# Nanobody variants against flagellar protein FliT

Target, flagellar protein FliT: MSVVKELYIATQSLYEHAKKPLPKEDDARDQFIAIIDLELEYRAALIEQIERENLTAGEKKLGDELIKLNTKLNARLEVIQAEIQANLSELKVKKQTHKKYENPYDGPTTDGVFFDKRGV

Starting nanobody (numbered sequentially, not by an antibody scheme): QLQLVESGGGLVQAGGSLRLSCTASGSAYIMGWFRQGPGKEREFVASIAVPDGHTYYADSVKGRFTISRDNAKNTLYLQMNSLKSEDTAVYYCAALTRDSDGSLELHWGKGTRVTVSS

The two are predicted to dock like this:
């Protein structure tokens, strides 16, 4: 399977997961966030494997669709992060505040762990 | 239902080594280790993509910990070297599955305790 195709599938699975409301119960919320963190790590690994110079025309076209999907995903992740931050202020539970996402098609940056930025 | 059973935890002196194992009853496409230290939130340690073996590590463990998998035995390993007191935690095996409609589900083991003494 093409790395670009696998990255698209992983991104789509993550987006469908992230579209769901952030759970209010502590255990369900931690589960929801851990899934996001693991899938983001997997995506980062796939991005590192992409050789942009060797993409086929089909892979370039799929990459264009991936960029659109990634934009929707990152918008949703920003909403989730804001909800987590608001909940932490209310509950006095420290959670990692997060930098903006990385564009996976243009290559990764080294600091890609979305919800674990602050080390908590 | 996917079940994960960890083993290999124990008491070890700082600078020492320990190897954790996690046996899975079924397949997952990502497996990993999380840990929860005293008074801390559960945190990511390492993960491995099951099909191609690509690995990822938290910055705090890079160069000291090695994640690996024996596909034939459905067993995940965490080799922990140069252990520090900060590594003291309950270590949890985790497995991420994707069903045919793309839905993600995360499975956890019960955890194995690692204590690093100075």
């Amino acid at each position: 399977m093409s790395v670009v195709k696998e990255l698209y599938i992983a991104t789509q699975s993550l987006y469908e997961h992230a579209k769901k409301p952030l759970p209010k119960e502590d255990d369900a919320r931690d589960q929801f966030i851990a899934i996001i963190d693991l899938e983001l790590e997997y995506r980062a690994a796939l991005i590192e494997q992409i050789e942009r110079e060797n993409l086929t025309a089909g892979e370039k076209k799929l990459g264009d669709e991936l960029i659109k999907l990634n934009t929707k995903l990152n918008a949703r992740l920003e909403v989730i992060q804001a909800e987590i931050q608001a909940n932490l202020s209310e509950l006095k539970v420290k959670k990692q505040t997060h930098k903006k996402y990385e564009n996976p098609y243009d290559g990764p940056t080294t600091d890609g762990v979305f919800f674990d930025k602050r080390g908590v | 239902q996917l079940q994960l059973v960890e083993s290999g935890g124990g008491l070890v002196q700082a600078g020492g080594s320990l190897r954790l194992s996690c046996t899975a009853s079924g397949s997952a496409y990502i497996m990993g280790w999380f840990r929860q230290g005293p008074g801390k939130e559960r945190e990511f340690v390492a993960s491995i993509a099951v099909p191609d073996g690509h690995t990822y590590y938290a910055d705090s463990v890079k160069g000291r910990f090695t994640i690996s998998r024996d596909n034939a035995k459905n067993t995940l390993y965490l080799q922990m070297n140069s252990l520090k007191s900060e590594d003291t935690a309950v270590y949890y095996c985790a497995a991420l599955t994707r069903d045919s409609d793309g839905s993600l589900e995360l499975h956890w083991g019960k955890g194995t305790r690692v204590t690093v003494s100075s």

All structures and outcomes described here were predicted by computation, and none was measured.

## 1. R98→T

The first design carried R98→T, and the predicted call was a large loss of binding relative to the start. Binder R98 had formed salt bridges with FliT E6 and E39, hydrogen-bonded to S13 and lain against I9 and S13. Threonine made no lasting contact, and the binder shifted, probably because a short, neutral side chain could not span the two acids. The start remained the current lead.

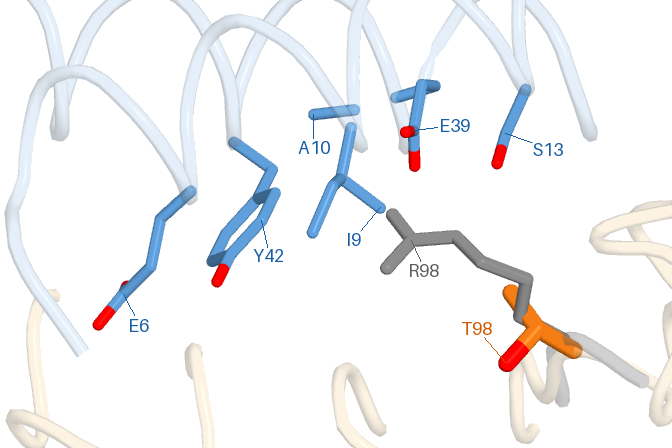
R98→T near FliT E6, I9, S13 and E39, with the old side chain gray, the new one orange and target residues blue. Each close-up shows one of several predicted models, with close polar atoms joined by dashes; the text goes by what most predictions agree on, which may be fewer bonds.

## 2. I30→L

The binding outlook for I30→L was likely neutral. Binder I30 had rested on FliT L38 and Y42, whereas leucine met only L38. An equally large hydrophobic side chain seemed to serve about as well, even without the Y42 contact. The current lead was kept.

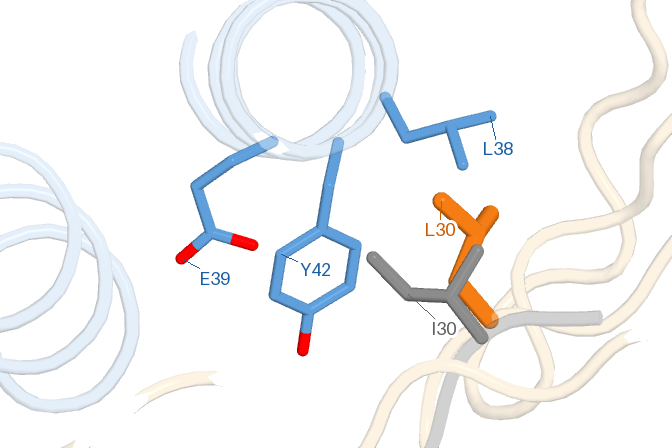
I30→L beside FliT L38, E39 and Y42.

## 3. L104→V

Against the current lead, L104→V was predicted to be far worse, and it was dropped. Binder L104 had fitted among FliT S13, I35 and E39, which valine only grazed. Binder L96 gained contact with FliT E39, while binder R98 lost its packing against S13. Valine is also hydrophobic but one carbon shorter, and it probably left this space underfilled.

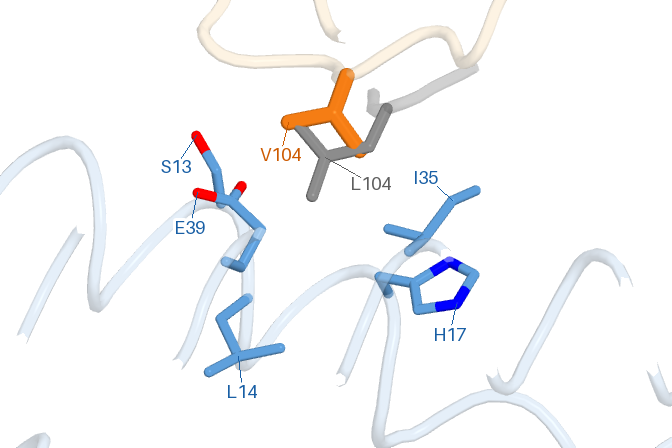
L104→V among FliT S13, I35 and E39.

## 4. L106→W

For this binder, L106→W was predicted to hinder binding severely, so the current lead stood. Binder L106 had contacted FliT Q31, I35 and L38, with a backbone hydrogen bond to Q31. The variant could not be placed reliably on the target. The indole may have been too bulky, but there were no dependable contacts to confirm this.

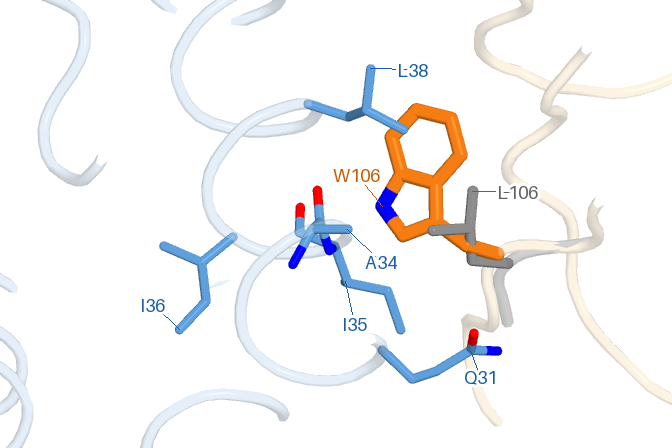
L106→W near FliT Q31, I35 and L38, with the variant laid onto the earlier design's pose.

## 5. R98→K

Next came R98→K, and the predicted call was reduced binding. Lysine kept the positive charge but only brushed FliT I9, A10, S13 and E39, losing arginine's salt bridges and its hydrogen bond to S13. Charge alone appeared insufficient, perhaps because arginine reaches farther and can donate hydrogen bonds in several directions. The current lead kept R98.

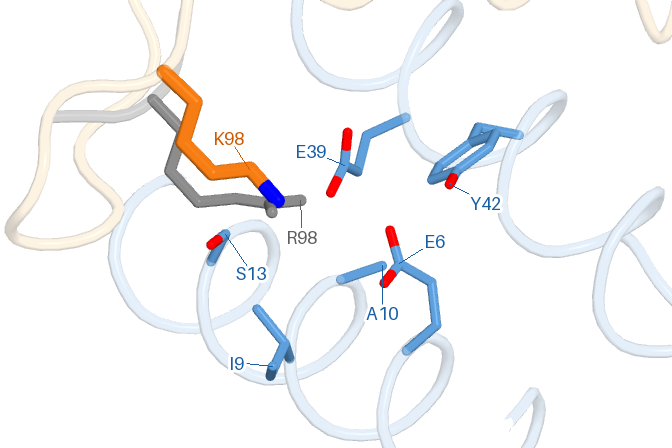
R98→K near FliT E6, I9, A10, S13 and E39.

## 6. I30→T, R98→L and L106→F

The binding outlook for I30→T, R98→L and L106→F together was likely negative, and none was carried forward. In a shifted pose, binder T30 hydrogen-bonded to the backbone of FliT L38 and touched E41 in place of Y42. Binder F106 covered FliT Q31, A34, I35 and L38 but lost the backbone hydrogen bond, and binder L98 could form no salt bridges. Losing arginine was a plausible cause, given designs 1 and 5, though its share was not isolated.

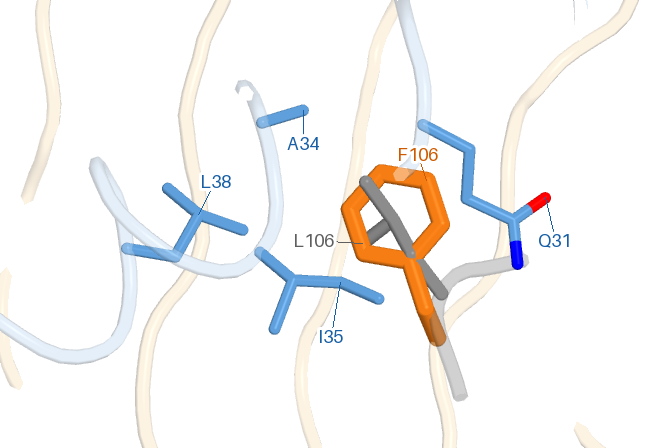
L106→F against FliT Q31, A34, I35 and L38.

## 7. I30→F, Y56→R and L106→A

Compared with the current lead, the design with I30→F, Y56→R and L106→A was predicted to be better, and it took over. Binder F30 added FliT E41 to the existing L38 and Y42 contacts. Where binder Y56 had simply leaned on FliT E41, arginine formed salt bridges with E41 and E48 and lay along A44 and A45, though close to the like charge of K117.

Binder A106 kept the backbone hydrogen bond to FliT Q31 and touched A34 and I35. The pose shifted, with binder H54 gaining a hydrogen bond to FliT E48 and binder R98 losing its packing against I9 and S13. This design alone could not assign credit among the mutations.

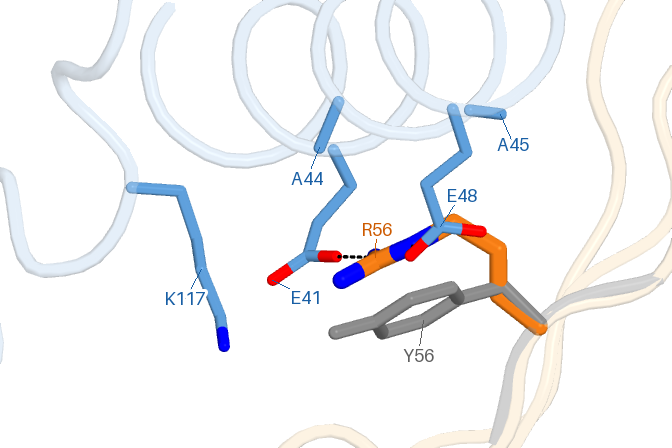
Y56→R near FliT E41, E48 and K117, with the old binder laid onto the new pose.

## 8. R56→Y

For this binder, the reversal R56→Y was predicted to hinder binding. Tyrosine contacted FliT A44 and E48 and hydrogen-bonded to K117, but the salt bridges to E41 and E48 were gone. This isolated binder position 56 and suggested that pairing with the acids outweighed any repulsion from the target's lysine. The current lead kept R56.

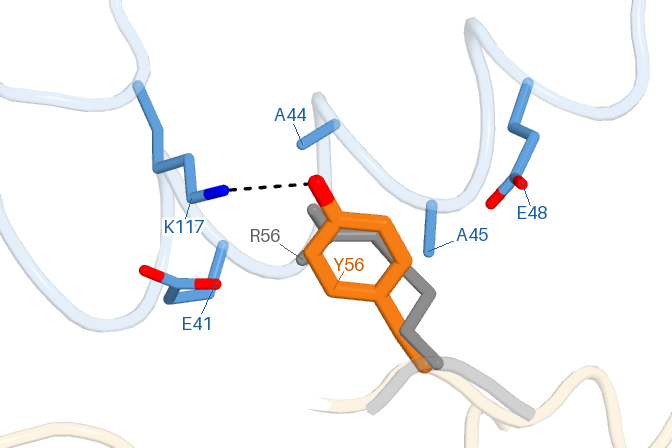
R56→Y near FliT E41, A44, E48 and K117.

## 9. A106→V

With A106→V, the predicted call was essentially unchanged binding, and alanine stayed. Valine touched FliT Q31 and I35 but gave up the A34 contact and the backbone hydrogen bond to Q31. Binder A94 also parted from FliT L38. The position seemed to accept either small hydrophobic residue, and the hydrogen bond did not appear essential.

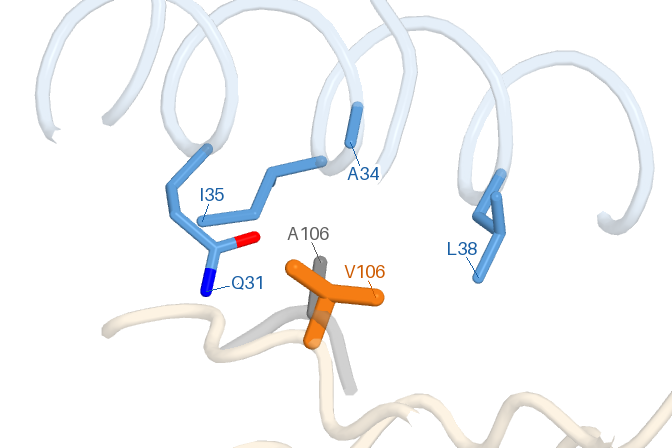
A106→V beside FliT Q31, A34 and I35.

## 10. F30→W

The binding outlook for F30→W was likely neutral. Both rings sat against FliT L38, E41 and Y42, so the larger one found no new partner, and binder R98 lost its hydrogen bond to FliT S13. There was apparently room for extra bulk but no net reward for it. The current lead retained F30.

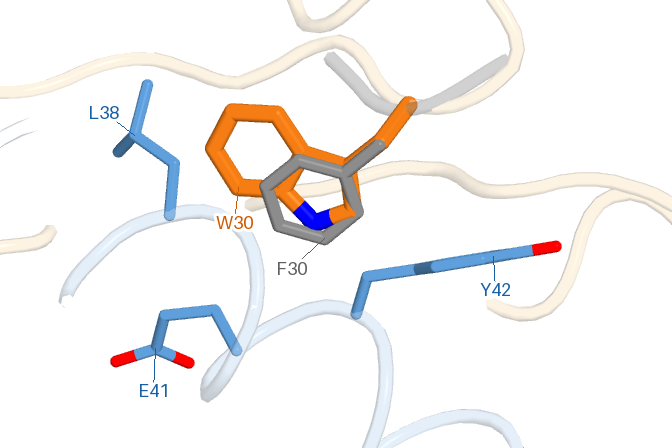
F30→W against FliT L38, E41 and Y42.

## 11. Y29→H

Set against the current lead, Y29→H was predicted to be better, and it was carried forward. Like tyrosine, histidine hydrogen-bonded to FliT E39 and rested on Y42, so the local contacts did not explain the gain. Elsewhere, binder L96 and R98 regained contact with FliT I35 and I9, respectively, and binder G102 recovered its backbone hydrogen bond to FliT S13. The smaller ring may have let that neighboring loop settle more closely.

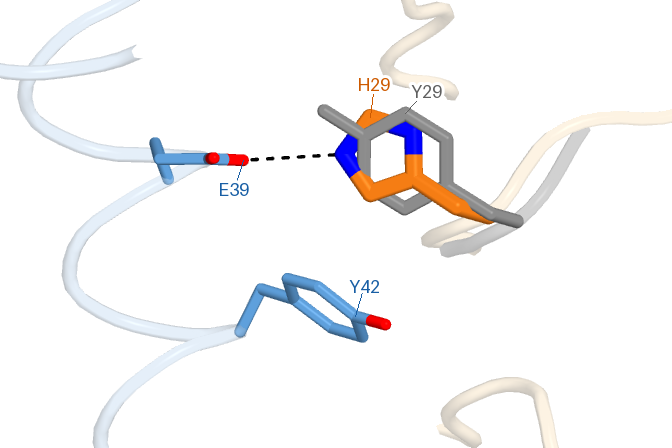
Y29→H beside FliT E39 and Y42.

## 12. D52→P, R98→G and E105→D

For this binder, combining D52→P, R98→G and E105→D was predicted to hinder binding, and the design was set aside. Binder P52 met FliT Q49 more fully than aspartate had, while binder D105 lost glutamate's marginal contact with FliT I35. Glycine removed all of the R98 interactions. The pose moved, and binder H29 lost its hydrogen bond to FliT E39. The missing arginine was again the likeliest cause, although the other mutations could have contributed.

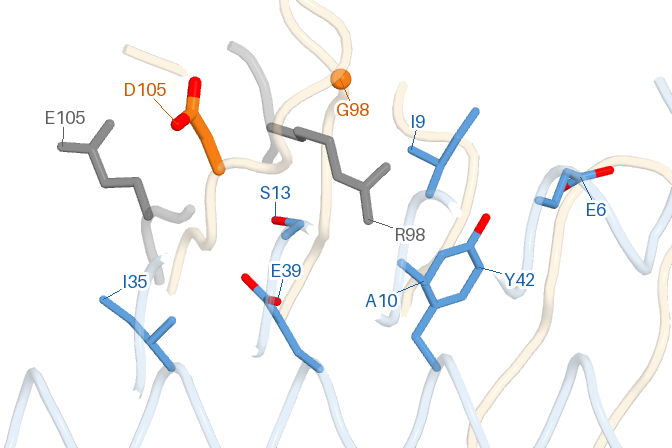
R98→G and E105→D near FliT E6, S13, I35 and E39.

## 13. D52→T

The next design carried D52→T, and the predicted call was enhanced binding, making it the current lead. Binder D52 had hardly reached FliT Q49, whereas threonine hydrogen-bonded to it and nestled against both Q49 and M1. Binder P51 also gained contact with FliT Y42. Threonine's hydroxyl and methyl groups probably suited this partly polar spot, and removing a negative charge near an acidic helix may also have helped.

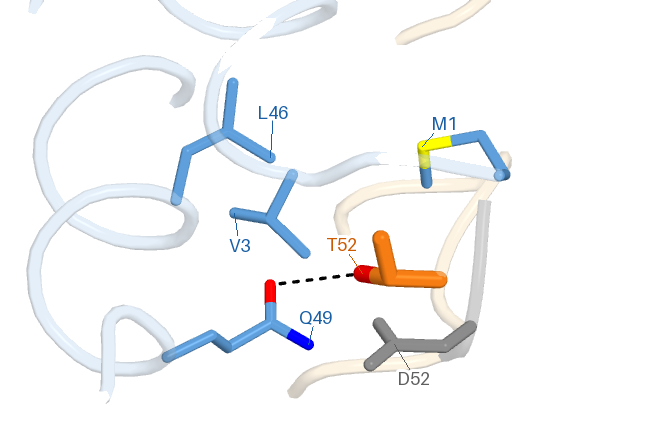
D52→T near FliT M1, V3, L46 and Q49.

## 14. P51→Y, L96→I and G102→S

The binding outlook for P51→Y, L96→I and G102→S was likely negative, and the current lead was unchanged. Binder Y51 touched FliT E6, whereas proline had touched Y42. Binder I96 preserved leucine's contacts with FliT I35, L38 and E39. At FliT S13, binder S102 lost glycine's backbone hydrogen bond and binder R98 lost its packing. Glycine may allow a loop shape that serine disfavors, but none of these mutations was tested alone.

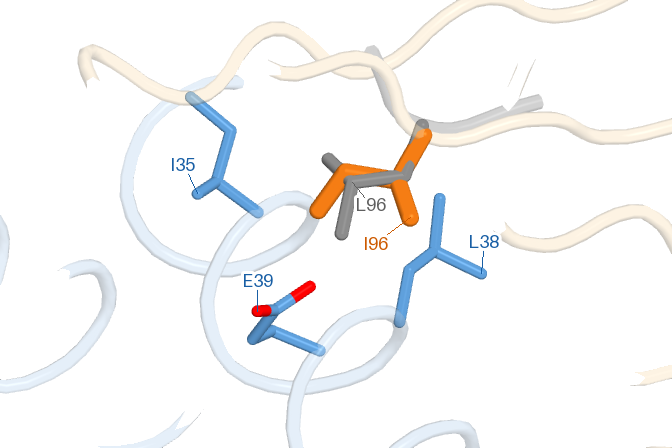
L96→I against FliT I35, L38 and E39.

## 15. H29→L, F30→W and G102→Y

Relative to the current lead, H29→L, F30→W and G102→Y together were predicted to be far worse, and they were dropped. Binder L29 lost the hydrogen bond to FliT E39 and only skimmed Y42. Binder Y102 reached FliT I9 but lost the backbone hydrogen bond to S13, and the pose changed. Binder W30 kept the same partners as phenylalanine and had been neutral in design 10, which cast suspicion on the other two mutations without separating them.

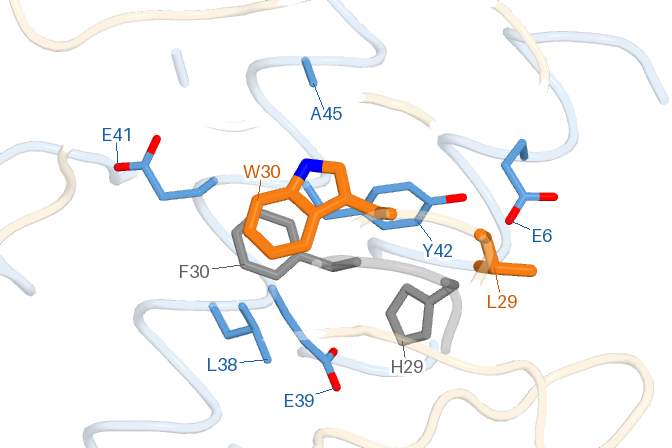
F30→W and H29→L near FliT L38, E39, E41 and Y42.

## 16. L104→H

For this binder, L104→H was predicted to hinder binding greatly, so leucine stayed. Histidine touched FliT A10 and E39 and made a backbone hydrogen bond to S13, but lost leucine's contact with I35. In the altered pose, binder H29 no longer bonded to FliT E39, and binder A49 and P51 left FliT Y42. Together with design 3, this suggested that the position needed both leucine's reach and its nonpolar character.

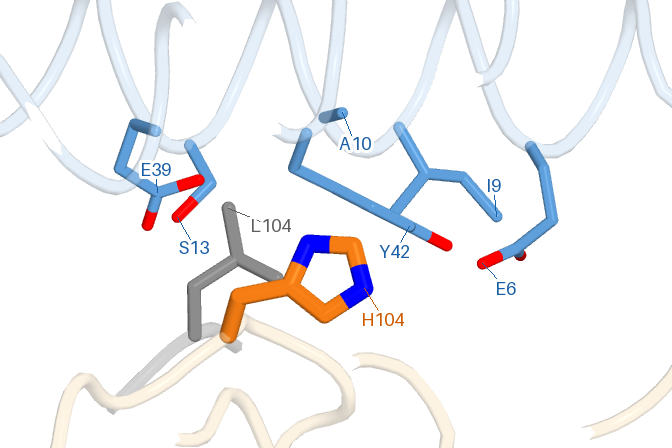
L104→H near FliT A10, S13 and E39, with the old binder laid onto the new pose.

## 17. F30→L, H54→S and R56→Y

For F30→L, H54→S and R56→Y, the predicted call was sharply reduced binding, and none was kept. Binder L30 held FliT L38 and Y42 but lost E41. Binder S54 traded histidine's hydrogen bond to FliT E48 for one to the backbone of A45, and binder Y56 only leaned on FliT E41, with no salt bridges. All three thus gave up contacts with the same acidic patch, a plausible reason for the drop, though only R56→Y had been unfavorable in a test of its own.

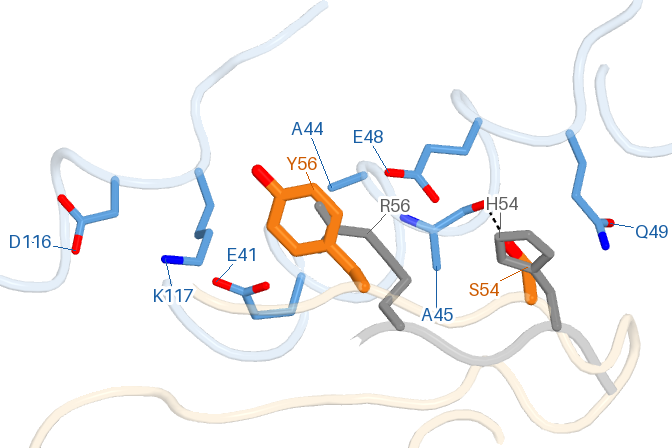
R56→Y and H54→S near FliT E41, A45, E48 and Q49.

## The overall lead

Design 13 ranked best and was predicted to bind far better than the start, with a confidently modelled interface. It carried Y29→H, I30→F, D52→T, Y56→R and L106→A.

Final sequence: QLQLVESGGGLVQAGGSLRLSCTASGSAHFMGWFRQGPGKEREFVASIAVPTGHTRYADSVKGRFTISRDNAKNTLYLQMNSLKSEDTAVYYCAALTRDSDGSLEAHWGKGTRVTVSS

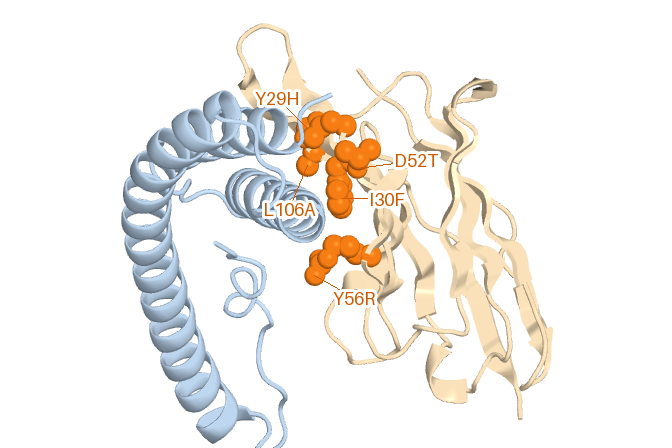
The final complex, with FliT pale blue, the binder pale orange and side chains that differ from the start as orange spheres.

## What the predictions favored against FliT

The predictions favored a hydrophobic center flanked by two arginines. Binder R98 paired with FliT E6 and E39, and binder R56 with FliT E41 and E48, supported by binder H54. Between them, binder F30, L96 and L104 covered FliT I35, L38 and Y42. Binder position 104 did best with leucine, while position 30 tolerated swaps between similar hydrophobic residues.

Around that center, the preferred binder residues were histidine at 29, bonding to FliT E39, and threonine at 52, bonding to FliT Q49. Alanine or valine sufficed at binder position 106. Glycine at 102 looked worth keeping, although it was only replaced alongside other mutations.

The changes to avoid in the binder were replacing R98, even with lysine, returning R56 to tyrosine, making L104 shorter or more polar, and putting tryptophan at 106.